Editing a nanobody against the PH domain of bovine PLEKHO1

The target was the PH domain of Pleckstrin homology domain-containing family O member 1 from Bos taurus.

Target sequence: PPEKVGWVRKFCGKGIFREIWKNRYVVLKGDQLYISEKEVKDEKNIQEVFDLSDYEKCEELRKSKSRSKKNHSKFTLAHSKQPGNTAPNLIFLAVSPEEKESWINALNSAIT

Starting nanobody (VHH), numbered sequentially along the chain: EVQLVESGGGLVQAGGSLRLSCVASGIDFSTSWLAWYRQPPGNERDWVATINGDYAYYADSVKGRFTVSRDNAKNTLYLQMNSLEPEDTATYYCWDFDSDIWGQGTLVTVSS

In silico complex, binder last:
């Protein structure tokens, strides 16, 4: 069974007037992170797979210009800075500050 | 224009129940992350519950006592609060994550 699952908003780039955040279901299992548009009950519905060996840490937002409560739910899975690593940083918004902390703990535990 | 209007607050004795309502307009109600926050006197707004589709999430302090739900046909978000304690005294706000818009709040006072 997976270590943690849940819905997040995933940063998908910047539009002309605002950032693009998309609803994503995330499954942490072993050292792999599976991301999909729908709740996955079948591996065939998985859209993206990330290997946590490409990542060095998961951390909360350190500085923000906005007072929005969204910032209390933001966390980043940061790629390792080794040569040849093409994995992107992954930026998420959790459903709550408590869920953000739960994700940070789970991802950091899985990285080690 | 996004508008959120809370109602249902009032004075209730400890152990009692209340149901709060939040009527929304100007949002895609079925796809939005909708949340309840509360602001106890003299404190910051604290997260209470979030609903995303069929998924509901709760702060530890309210789990088992509060239930968030929604009626998409009426564009209404609900918070059923049972086994109320004096510590639940606060102004309760609904919040639309995507627009970052808050209602004006409804006051809940729980007497001992």
């Amino acid at each position: 069974p997976p270590e943690k699952v849940g819905w997040v908003r995933k940063f998908c780039g910047k539009g002309i007037f605002r950032e693009i955040w998309k609803n994503r279901y995330v499954v942490l299992k072993g050292d792999q992170l599976y991301i999909s548009e729908k709740e996955v009950k079948d591996e065939k519905n998985i859209q993206e797979v990330f290997d946590l060996s490409d990542y060095e840490k998961c951390e909360e937002l350190r500085k923000s210009k906005s007072r929005s409560k969204k910032n209390h739910s933001k966390f980043t899975l940061a790629h390792s800075k080794q040569p040849g690593n093409t994995a992107p940083n992954l930026i998420f918004l959790a459903v709550s500050p408590e869920e953000k902390e739960s994700w940070i703990n789970a991802l950091n535990s899985a990285i080690t | 224009e996004v508008q959120l209007v809370e109602s249902g607050g009032g004075l209730v004795q400890a152990g009692g129940s209340l149901r709060l309502s939040c009527v929304a307009s100007g949002i895609d109600f079925s796809t939005s992350w909708l949340a309840w926050y509360r602001q106890p006197p003299g404190n910051e707004r604290d997260w209470v519950a979030t609903i995303n589709g069929d998924y509901a999430y709760y702060a530890d302090s309210v789990k088992g006592r509060f239930t968030v739900s929604r009626d998409n046909a009426k564009n209404t978000l609900y918070l059923q609060m049972n086994s109320l304690e004096p510590e639940d005294t606060a102004t309760y706000y609904c919040w639309d994550f995507d627009s970052d818009i808050w209602g004006q709040g409804t006051l809940v006072t729980v007497s001992s």

All structures and outcomes here were computed by a structure prediction model, and none was tested experimentally.

The first candidate carried T50V, Y55M, F97N and D100R. In the starting binder, Thr50 hydrogen-bonded to the backbone of target Val95, Tyr55 contacted target Trp7 and Glu39, Phe97 lay against target Lys70 and Leu93, and Asp100 hydrogen-bonded to target Ser68. Computed binding went down sharply. The binder could not be placed reliably, but losing a hydrophobic ring and adding positive charge near the target's lysines were plausible causes. The starting design remained the template, the best design so far and the base for further edits.

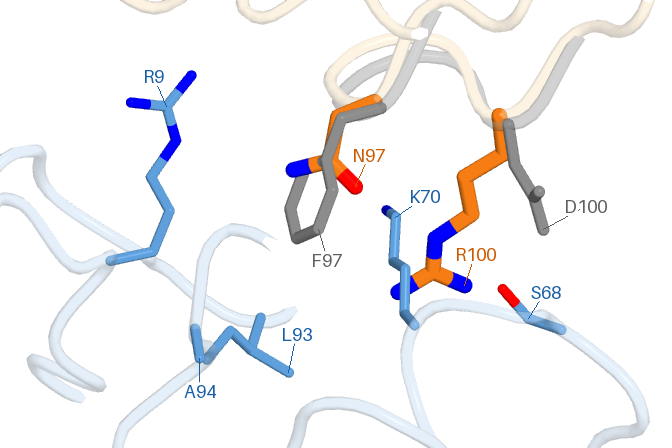
D100R and F97N laid onto the earlier pose near target Ser68, Lys70 and Leu93, with old side chains gray, new ones orange and target residues blue. Dashes in these pictures mark polar contacts in a single prediction; the discussion ignores those that don't recur across predictions.

The next candidate combined T31E, N52V, G53D and Y55M. Binder Thr31 grazed target Arg9, Asn52 grazed target Trp7 and Asn23, Gly53 had no lasting contact, and Tyr55 rested on target Trp7 while hydrogen-bonding to Glu39. It scored above the template and replaced it. Val52 and Met55 now packed against target Trp7, with Met55 also reaching Gly6, while Glu31 and Asp53 made only light contact. Binder Trp33 and Tyr57 gained hydrogen bonds to target Asn23 and the Trp7 backbone, respectively. Better nonpolar cover of Trp7 probably outweighed the lost bond to Glu39, although no edit was isolated.

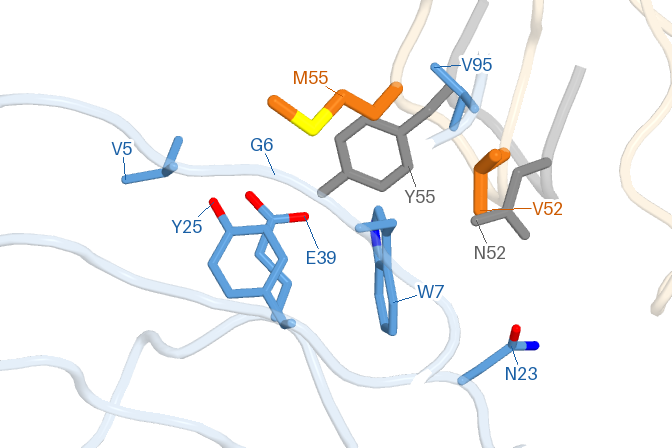
Y55M and N52V near target Gly6, Trp7, Asn23 and Glu39.

T50R, V52I, F97H and D100L followed. Binder Thr50 had touched target Val95, Val52 target Trp7, Phe97 target Lys70 and Leu93, and Asp100 target Ser68. These edits were predicted to weaken binding greatly, and no dependable pose emerged. A long, charged arginine beside Val95 and a more polar ring beside Leu93 may both have suited those nonpolar residues poorly.

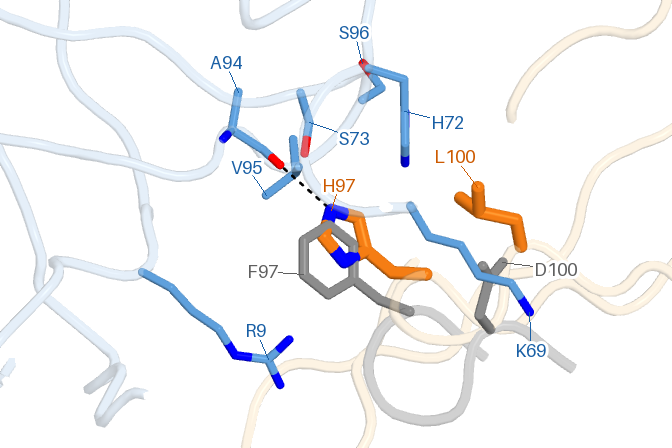
F97H and D100L with target Arg9, Lys69, His72 and Val95.

F97M and D100T changed only CDR3, where Phe97 met target Lys70 and Leu93 and Asp100 bonded to target Ser68. The candidate scored far below the template. In a shifted pose, Met97 only brushed the target, Thr100 had no steady partner, and binder Tyr37 and Arg45 let go of target Lys69. This suggested that CDR3 helped hold the framework against that target loop.

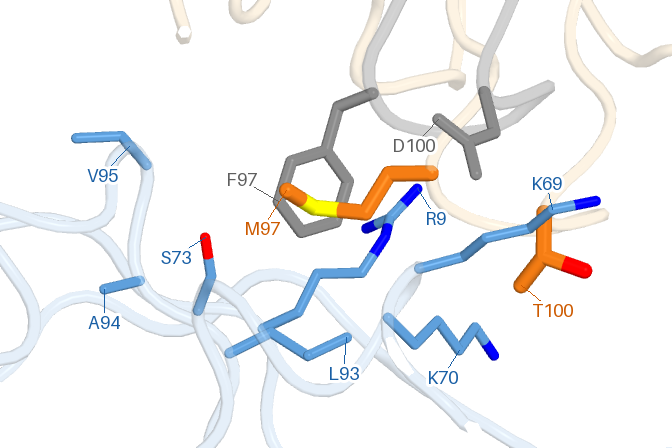
F97M and D100T near target Lys69, Lys70 and Leu93.

W33Q and D98G replaced binder Trp33, which spanned target Trp7, Val8, Arg9 and Val95, and binder Asp98, which formed a salt bridge with Arg9. The result was expected to be a much weaker binder. Its placement was uncertain, perhaps because a broad packing surface and a charge pair had been removed together.

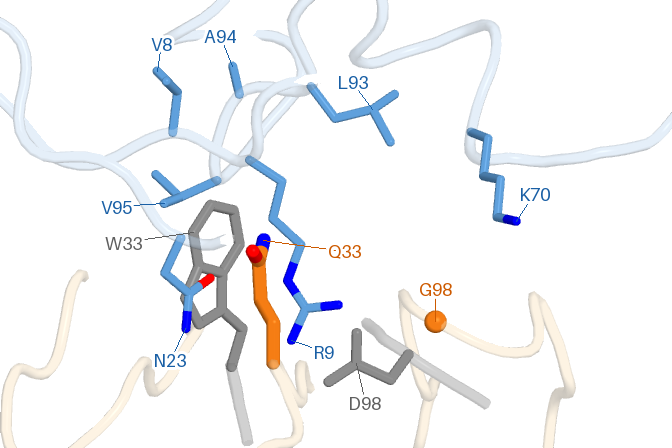
W33Q and D98G with target Val8, Arg9 and Val95.

A56P and Y57K altered neighbors in CDR2. Ala56 had no steady contact, while Tyr57 bonded to the backbone of target Trp7 and touched target Val95 and Glu99. Computed binding went up, and this candidate became the template. Lys57 bonded to the backbone of target Val5 and lay against Glu99, though near the like charge of target Lys4. Binder Met55 gained target Tyr25, and Trp33 lost its bond to target Asn23. Pro56 stayed off the target, so any contribution may have come from stiffening the loop.

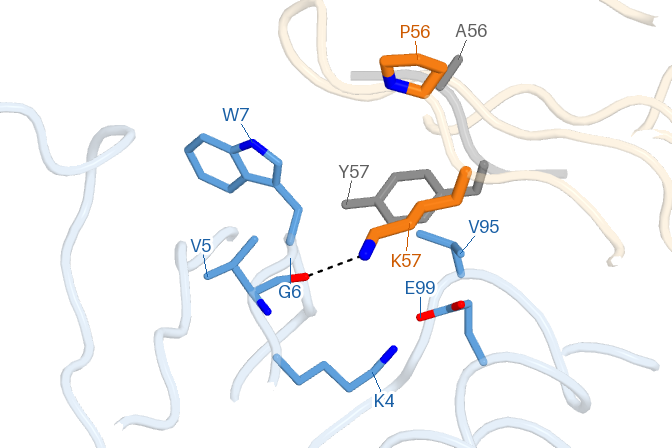
Y57K and A56P near target Lys4, Val5 and Glu99.

Next came M55V, F97V and D100E. Binder Met55 had covered target Val5, Trp7 and Tyr25, Phe97 had met target Lys70 and Leu93, and Asp100 had bonded to target Ser68. The candidate scored below the template. The pose moved: Val55 lost contact, Val97 kept only Leu93, and Glu100 skimmed target Lys74. Binder Glu44 gained a salt bridge to Lys70, but Tyr37 and Arg45 lost target Lys69. The valines were probably too short to fill the vacated spaces.

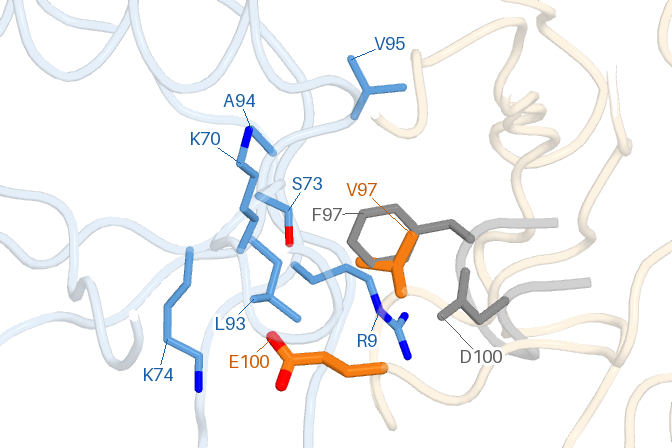
F97V and D100E near target Lys70, Lys74 and Leu93.

S32G, T50Y and K57G were tried together. Binder Ser32 had no regular partner, Thr50 touched target Val95, and Lys57 contacted target Val5 and Glu99. Computed binding went down steeply, with no trustworthy pose. Tyrosine may have been too bulky at position 50, and the glycines may have loosened their loops.

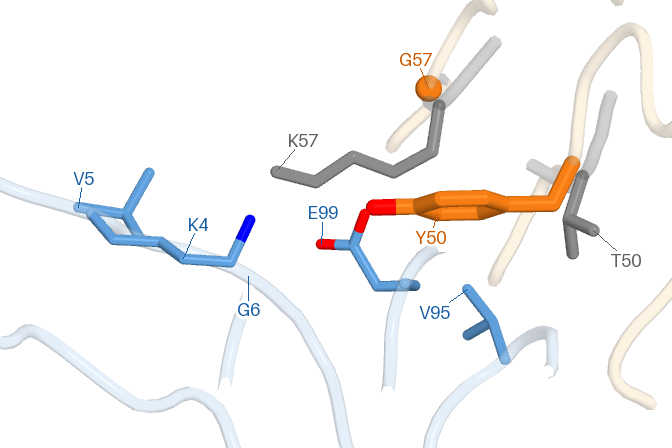
K57G and T50Y with target Val5, Val95 and Glu99.

Another candidate held W33F, V52I, D98E and D100S. Binder Trp33 and Val52 shared target Trp7, Trp33 and Asp98 shared target Arg9, and Asp100 bonded to target Ser68. It scored far below the template and could not be positioned with confidence. Although the edits were mostly conservative, a smaller ring and a longer acid might have spoiled the fit around Arg9.

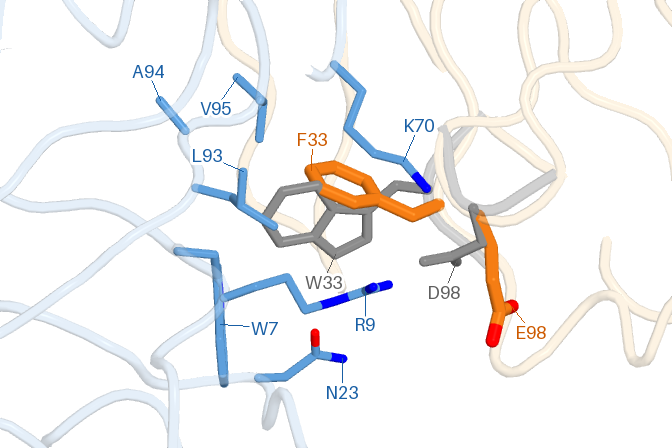
W33F and D98E laid onto the earlier pose near target Trp7, Arg9 and Lys70.

D28N, M55Y, K57Y and F97M came next. Binder Asp28 lay off the interface, Met55 covered target Val5, Trp7 and Tyr25, Lys57 met target Val5 and Glu99, and Phe97 met target Lys70 and Leu93. The set was predicted to weaken binding. Tyr55 bonded to target Glu39 and Tyr57 to the Trp7 backbone, while Met97 kept a backbone bond to Lys70 and packed against target Leu93 and Val95. Lost packing on Tyr25 and Lys70 may have outweighed the new bonds.

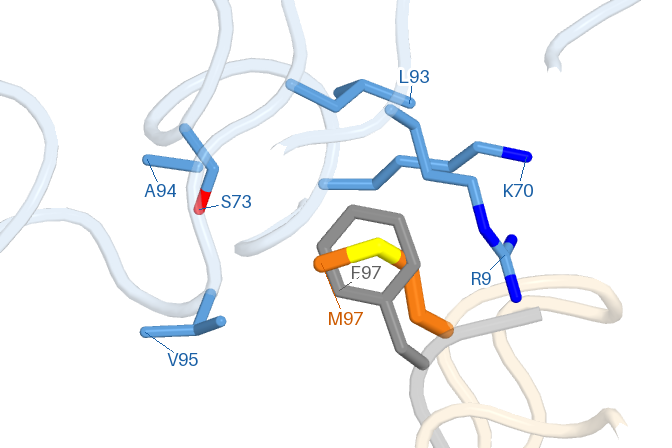
F97M near target Lys70, Leu93 and Val95.

D28N, K57Q and D100E formed the following candidate. Binder Asp28 had no steady contact, Lys57 bonded to target Val5 close to Lys4, and Asp100 bonded to target Ser68. It was expected to be a stronger binder and became the template. Gln57 bonded to the backbone of target Trp7 and touched Val95. Glu100 kept the Ser68 bond and reached target Lys70, although binder Phe97 and Asp98 lost their backbone bonds to that lysine. Relief of repulsion from Lys4 and a longer acid beside Lys70 could each have helped.

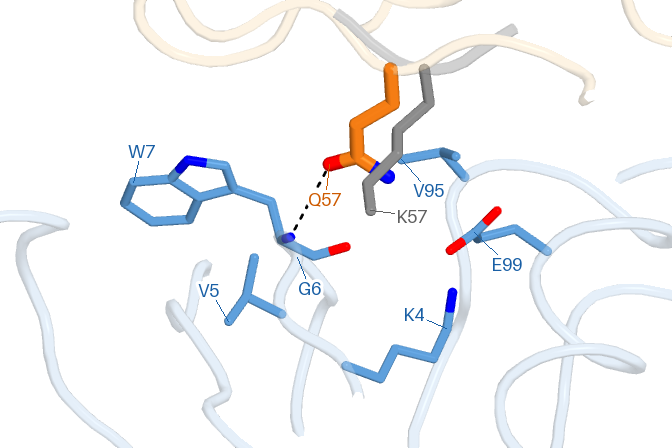
K57Q near target Lys4, Trp7 and Val95.

F97H and E100K replaced binder Phe97, then resting on target Lys70, Leu93 and Val95, and Glu100, which contacted target Ser68 and Lys70. Computed binding went down a long way. His97 hydrogen-bonded to target Arg9 in place of the old packing, Lys100 found no partner, and binder Tyr37, Arg45 and Trp95 lost target Lys69. The lysine-rich target loop may have repelled Lys100, compounding the loss of nonpolar contact.

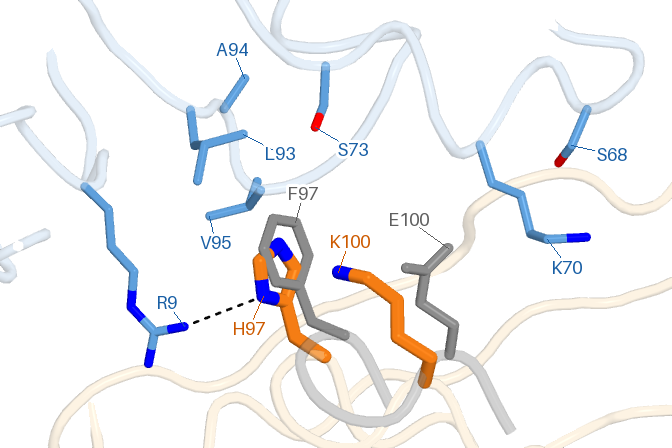
F97H and E100K near target Arg9, Ser68, Lys70 and Leu93.

V52T, D53K, M55P and Q57E all fell in CDR2, where Val52, Asp53 and Met55 surrounded target Trp7 and Gln57 bonded to its backbone. This candidate scored far below the template. No reliable pose was available to explain why, but proline could have distorted the loop, and Glu57 could have been repelled by target Glu99.

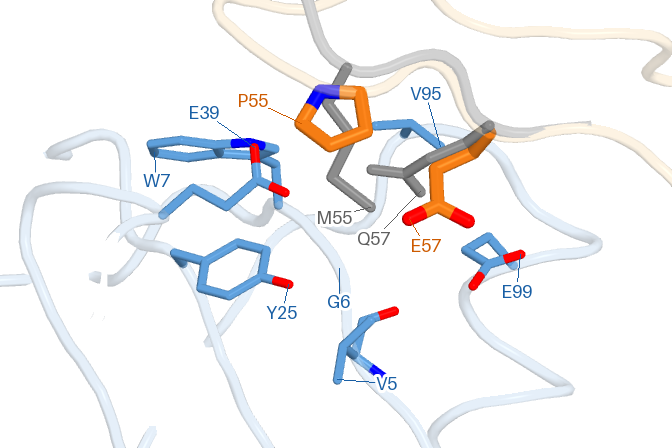
Q57E and M55P laid onto the earlier pose near target Trp7, Tyr25 and Glu99.

W33F was then paired with D53L. Both original binder residues touched target Trp7, and Trp33 also reached target Val8, Arg9, Asn23 and Val95. The pair was predicted to weaken binding severely, leaving the pose unresolved. Phenylalanine probably could not span the same surface as tryptophan, though Leu53 may have shared the blame.

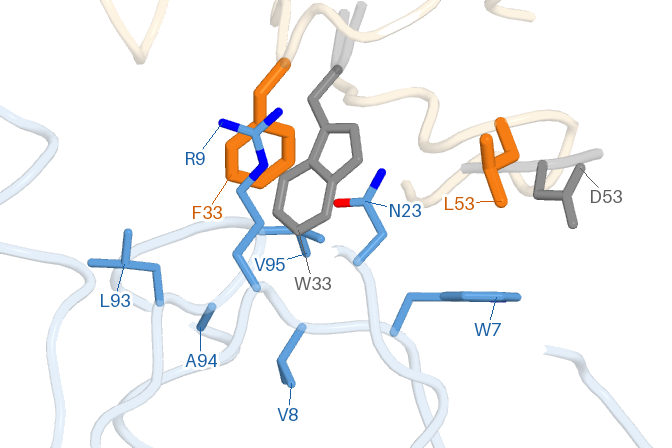
W33F and D53L with target Trp7, Arg9 and Asn23.

V52F, D53W, Q57W and F97Q changed the binder's Val52, Asp53 and Gln57 around target Trp7, and its Phe97 on target Lys70, Leu93 and Val95. A much weaker binder was expected. Phe52 and Trp53 still touched Trp7, but Trp57 lacked the backbone bond. Gln97 kept Leu93 and bonded to target Arg9 and the Ala94 backbone. Those polar bonds apparently did not make up for the lost ring and the changes in CDR2.

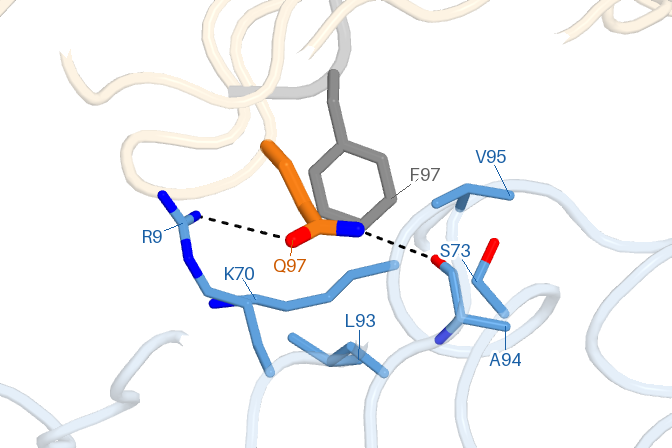
F97Q near target Arg9, Leu93 and Ala94.

W33A, M55H and E100L followed. Binder Trp33 had stretched from target Trp7 to Val95, Met55 had covered target Trp7 and Tyr25, and Glu100 had met target Ser68 and Lys70. Computed binding went down heavily. The binder shifted, with Ala33 touching only target Arg9, His55 only Trp7, and Leu100 target Lys69 and Asn71. Binder Tyr37 and Arg45 lost Lys69. Removing the large indole ring likely helped unseat the nanobody.

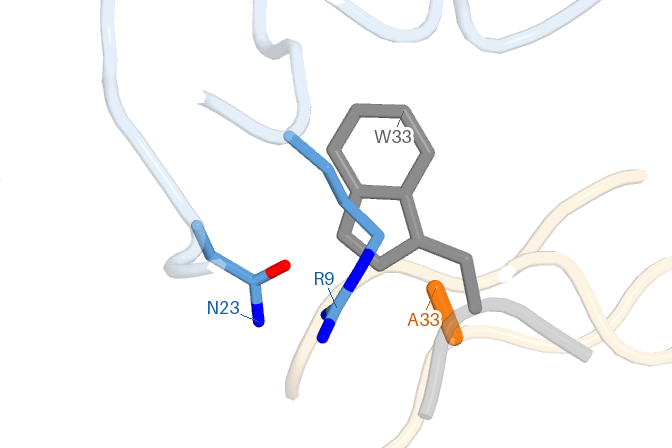
W33A near target Arg9 and Asn23, with the old binder laid onto the new pose.

The next candidate carried E31Q, W33T, Q57Y and D98R. Binder Glu31 grazed target Arg9, Trp33 packed against it and Asp98 paired with its charge, while Gln57 met target Trp7 and Val95. It scored far below the template, without a credible pose. Arg98 would probably have faced a like charge in Arg9, and threonine offered little of tryptophan's surface.

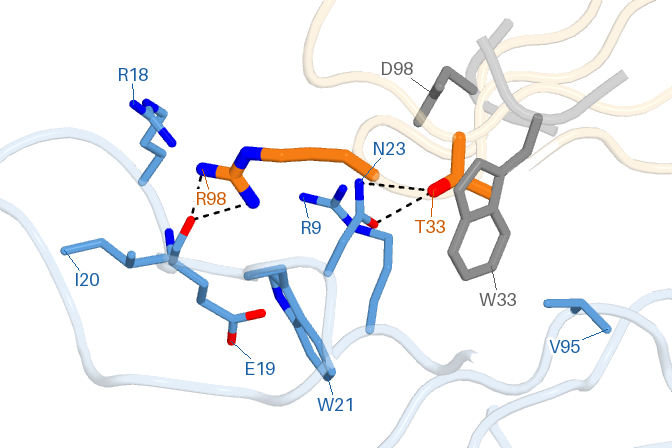
W33T and D98R with target Arg9, Trp21 and Asn23.

V52N, D53G and Q57Y restored starting residues where binder Val52 and Asp53 lay against target Trp7 and Gln57 bonded to its backbone. The reversal was predicted to weaken binding greatly. Asn52 made only glancing contact, Gly53 had no steady partner, and Tyr57 touched only target Val95. Binder Thr50 regained its bond to the Val95 backbone, but enclosing Trp7 seemed to matter more.

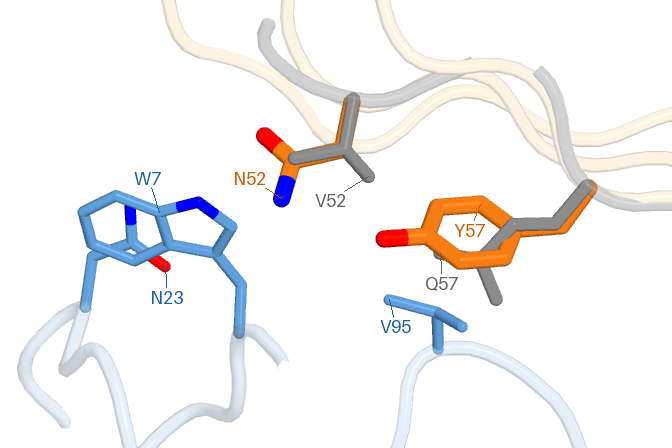
Q57Y and V52N near target Trp7, Asn23 and Val95, with the old binder laid onto the new pose.

T50V, V52I and F97Y altered binder Thr50 on target Val95, Val52 on target Trp7, and Phe97 on target Lys70, Leu93 and Val95. Computed binding was essentially unchanged, and the template was kept. Val50 and Ile52 retained their partners. Tyr97 lost Leu93 but packed against target Arg9, Lys70 and Val95 and bonded to the Ala94 backbone. Similar shapes probably preserved the fit, suggesting that T50V and V52I had not driven the earlier losses.

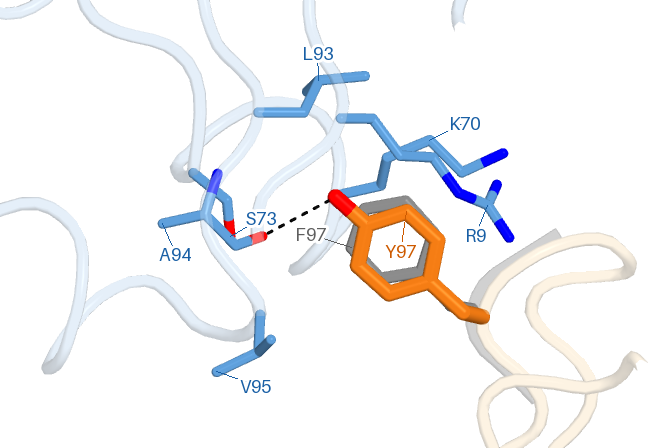
F97Y near target Arg9, Lys70, Ala94 and Val95.

The best design overall was the template formed by adding D28N, K57Q and D100E. It scored far above the start, from which it differed by D28N, T31E, N52V, G53D, Y55M, A56P, Y57Q and D100E, and its interface was predicted with confidence.

Final sequence: EVQLVESGGGLVQAGGSLRLSCVASGINFSESWLAWYRQPPGNERDWVATIVDDMPQYADSVKGRFTVSRDNAKNTLYLQMNSLEPEDTATYYCWDFDSEIWGQGTLVTVSS

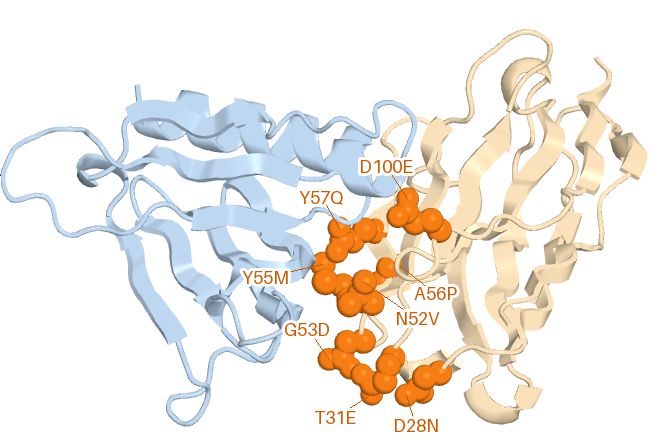
The final complex, with the target pale blue, the binder pale orange and side chains that differ from the start as orange spheres.

Because edits always came in groups, the preferences at single positions were inferences. The predictions favored tryptophan at binder position 33, lying across target Trp7, Val8, Arg9, Asn23 and Val95, and phenylalanine or tyrosine at 97, against target Lys70 and Val95. Around target Trp7 they favored valine or isoleucine at 52, aspartate at 53, methionine at 55 and a glutamine at 57 that bonded to the backbone. Position 50 suited a small branched residue, threonine or valine.

The target's basic residues appeared to call for acids: binder Glu100 beside target Ser68 and Lys70, and Asp98 against target Arg9, although Asp98 was never edited apart from Trp33. The best design also kept framework residues Tyr37, Arg45 and Trp102 on target Lys69, and Trp47 on target Val95, Ser96 and Glu98. The predictions disfavored candidates with a smaller residue at 33, a bulky one at 50, an aliphatic residue, amide or histidine at 97, positive charge at 98 or 100, or less cover over target Trp7.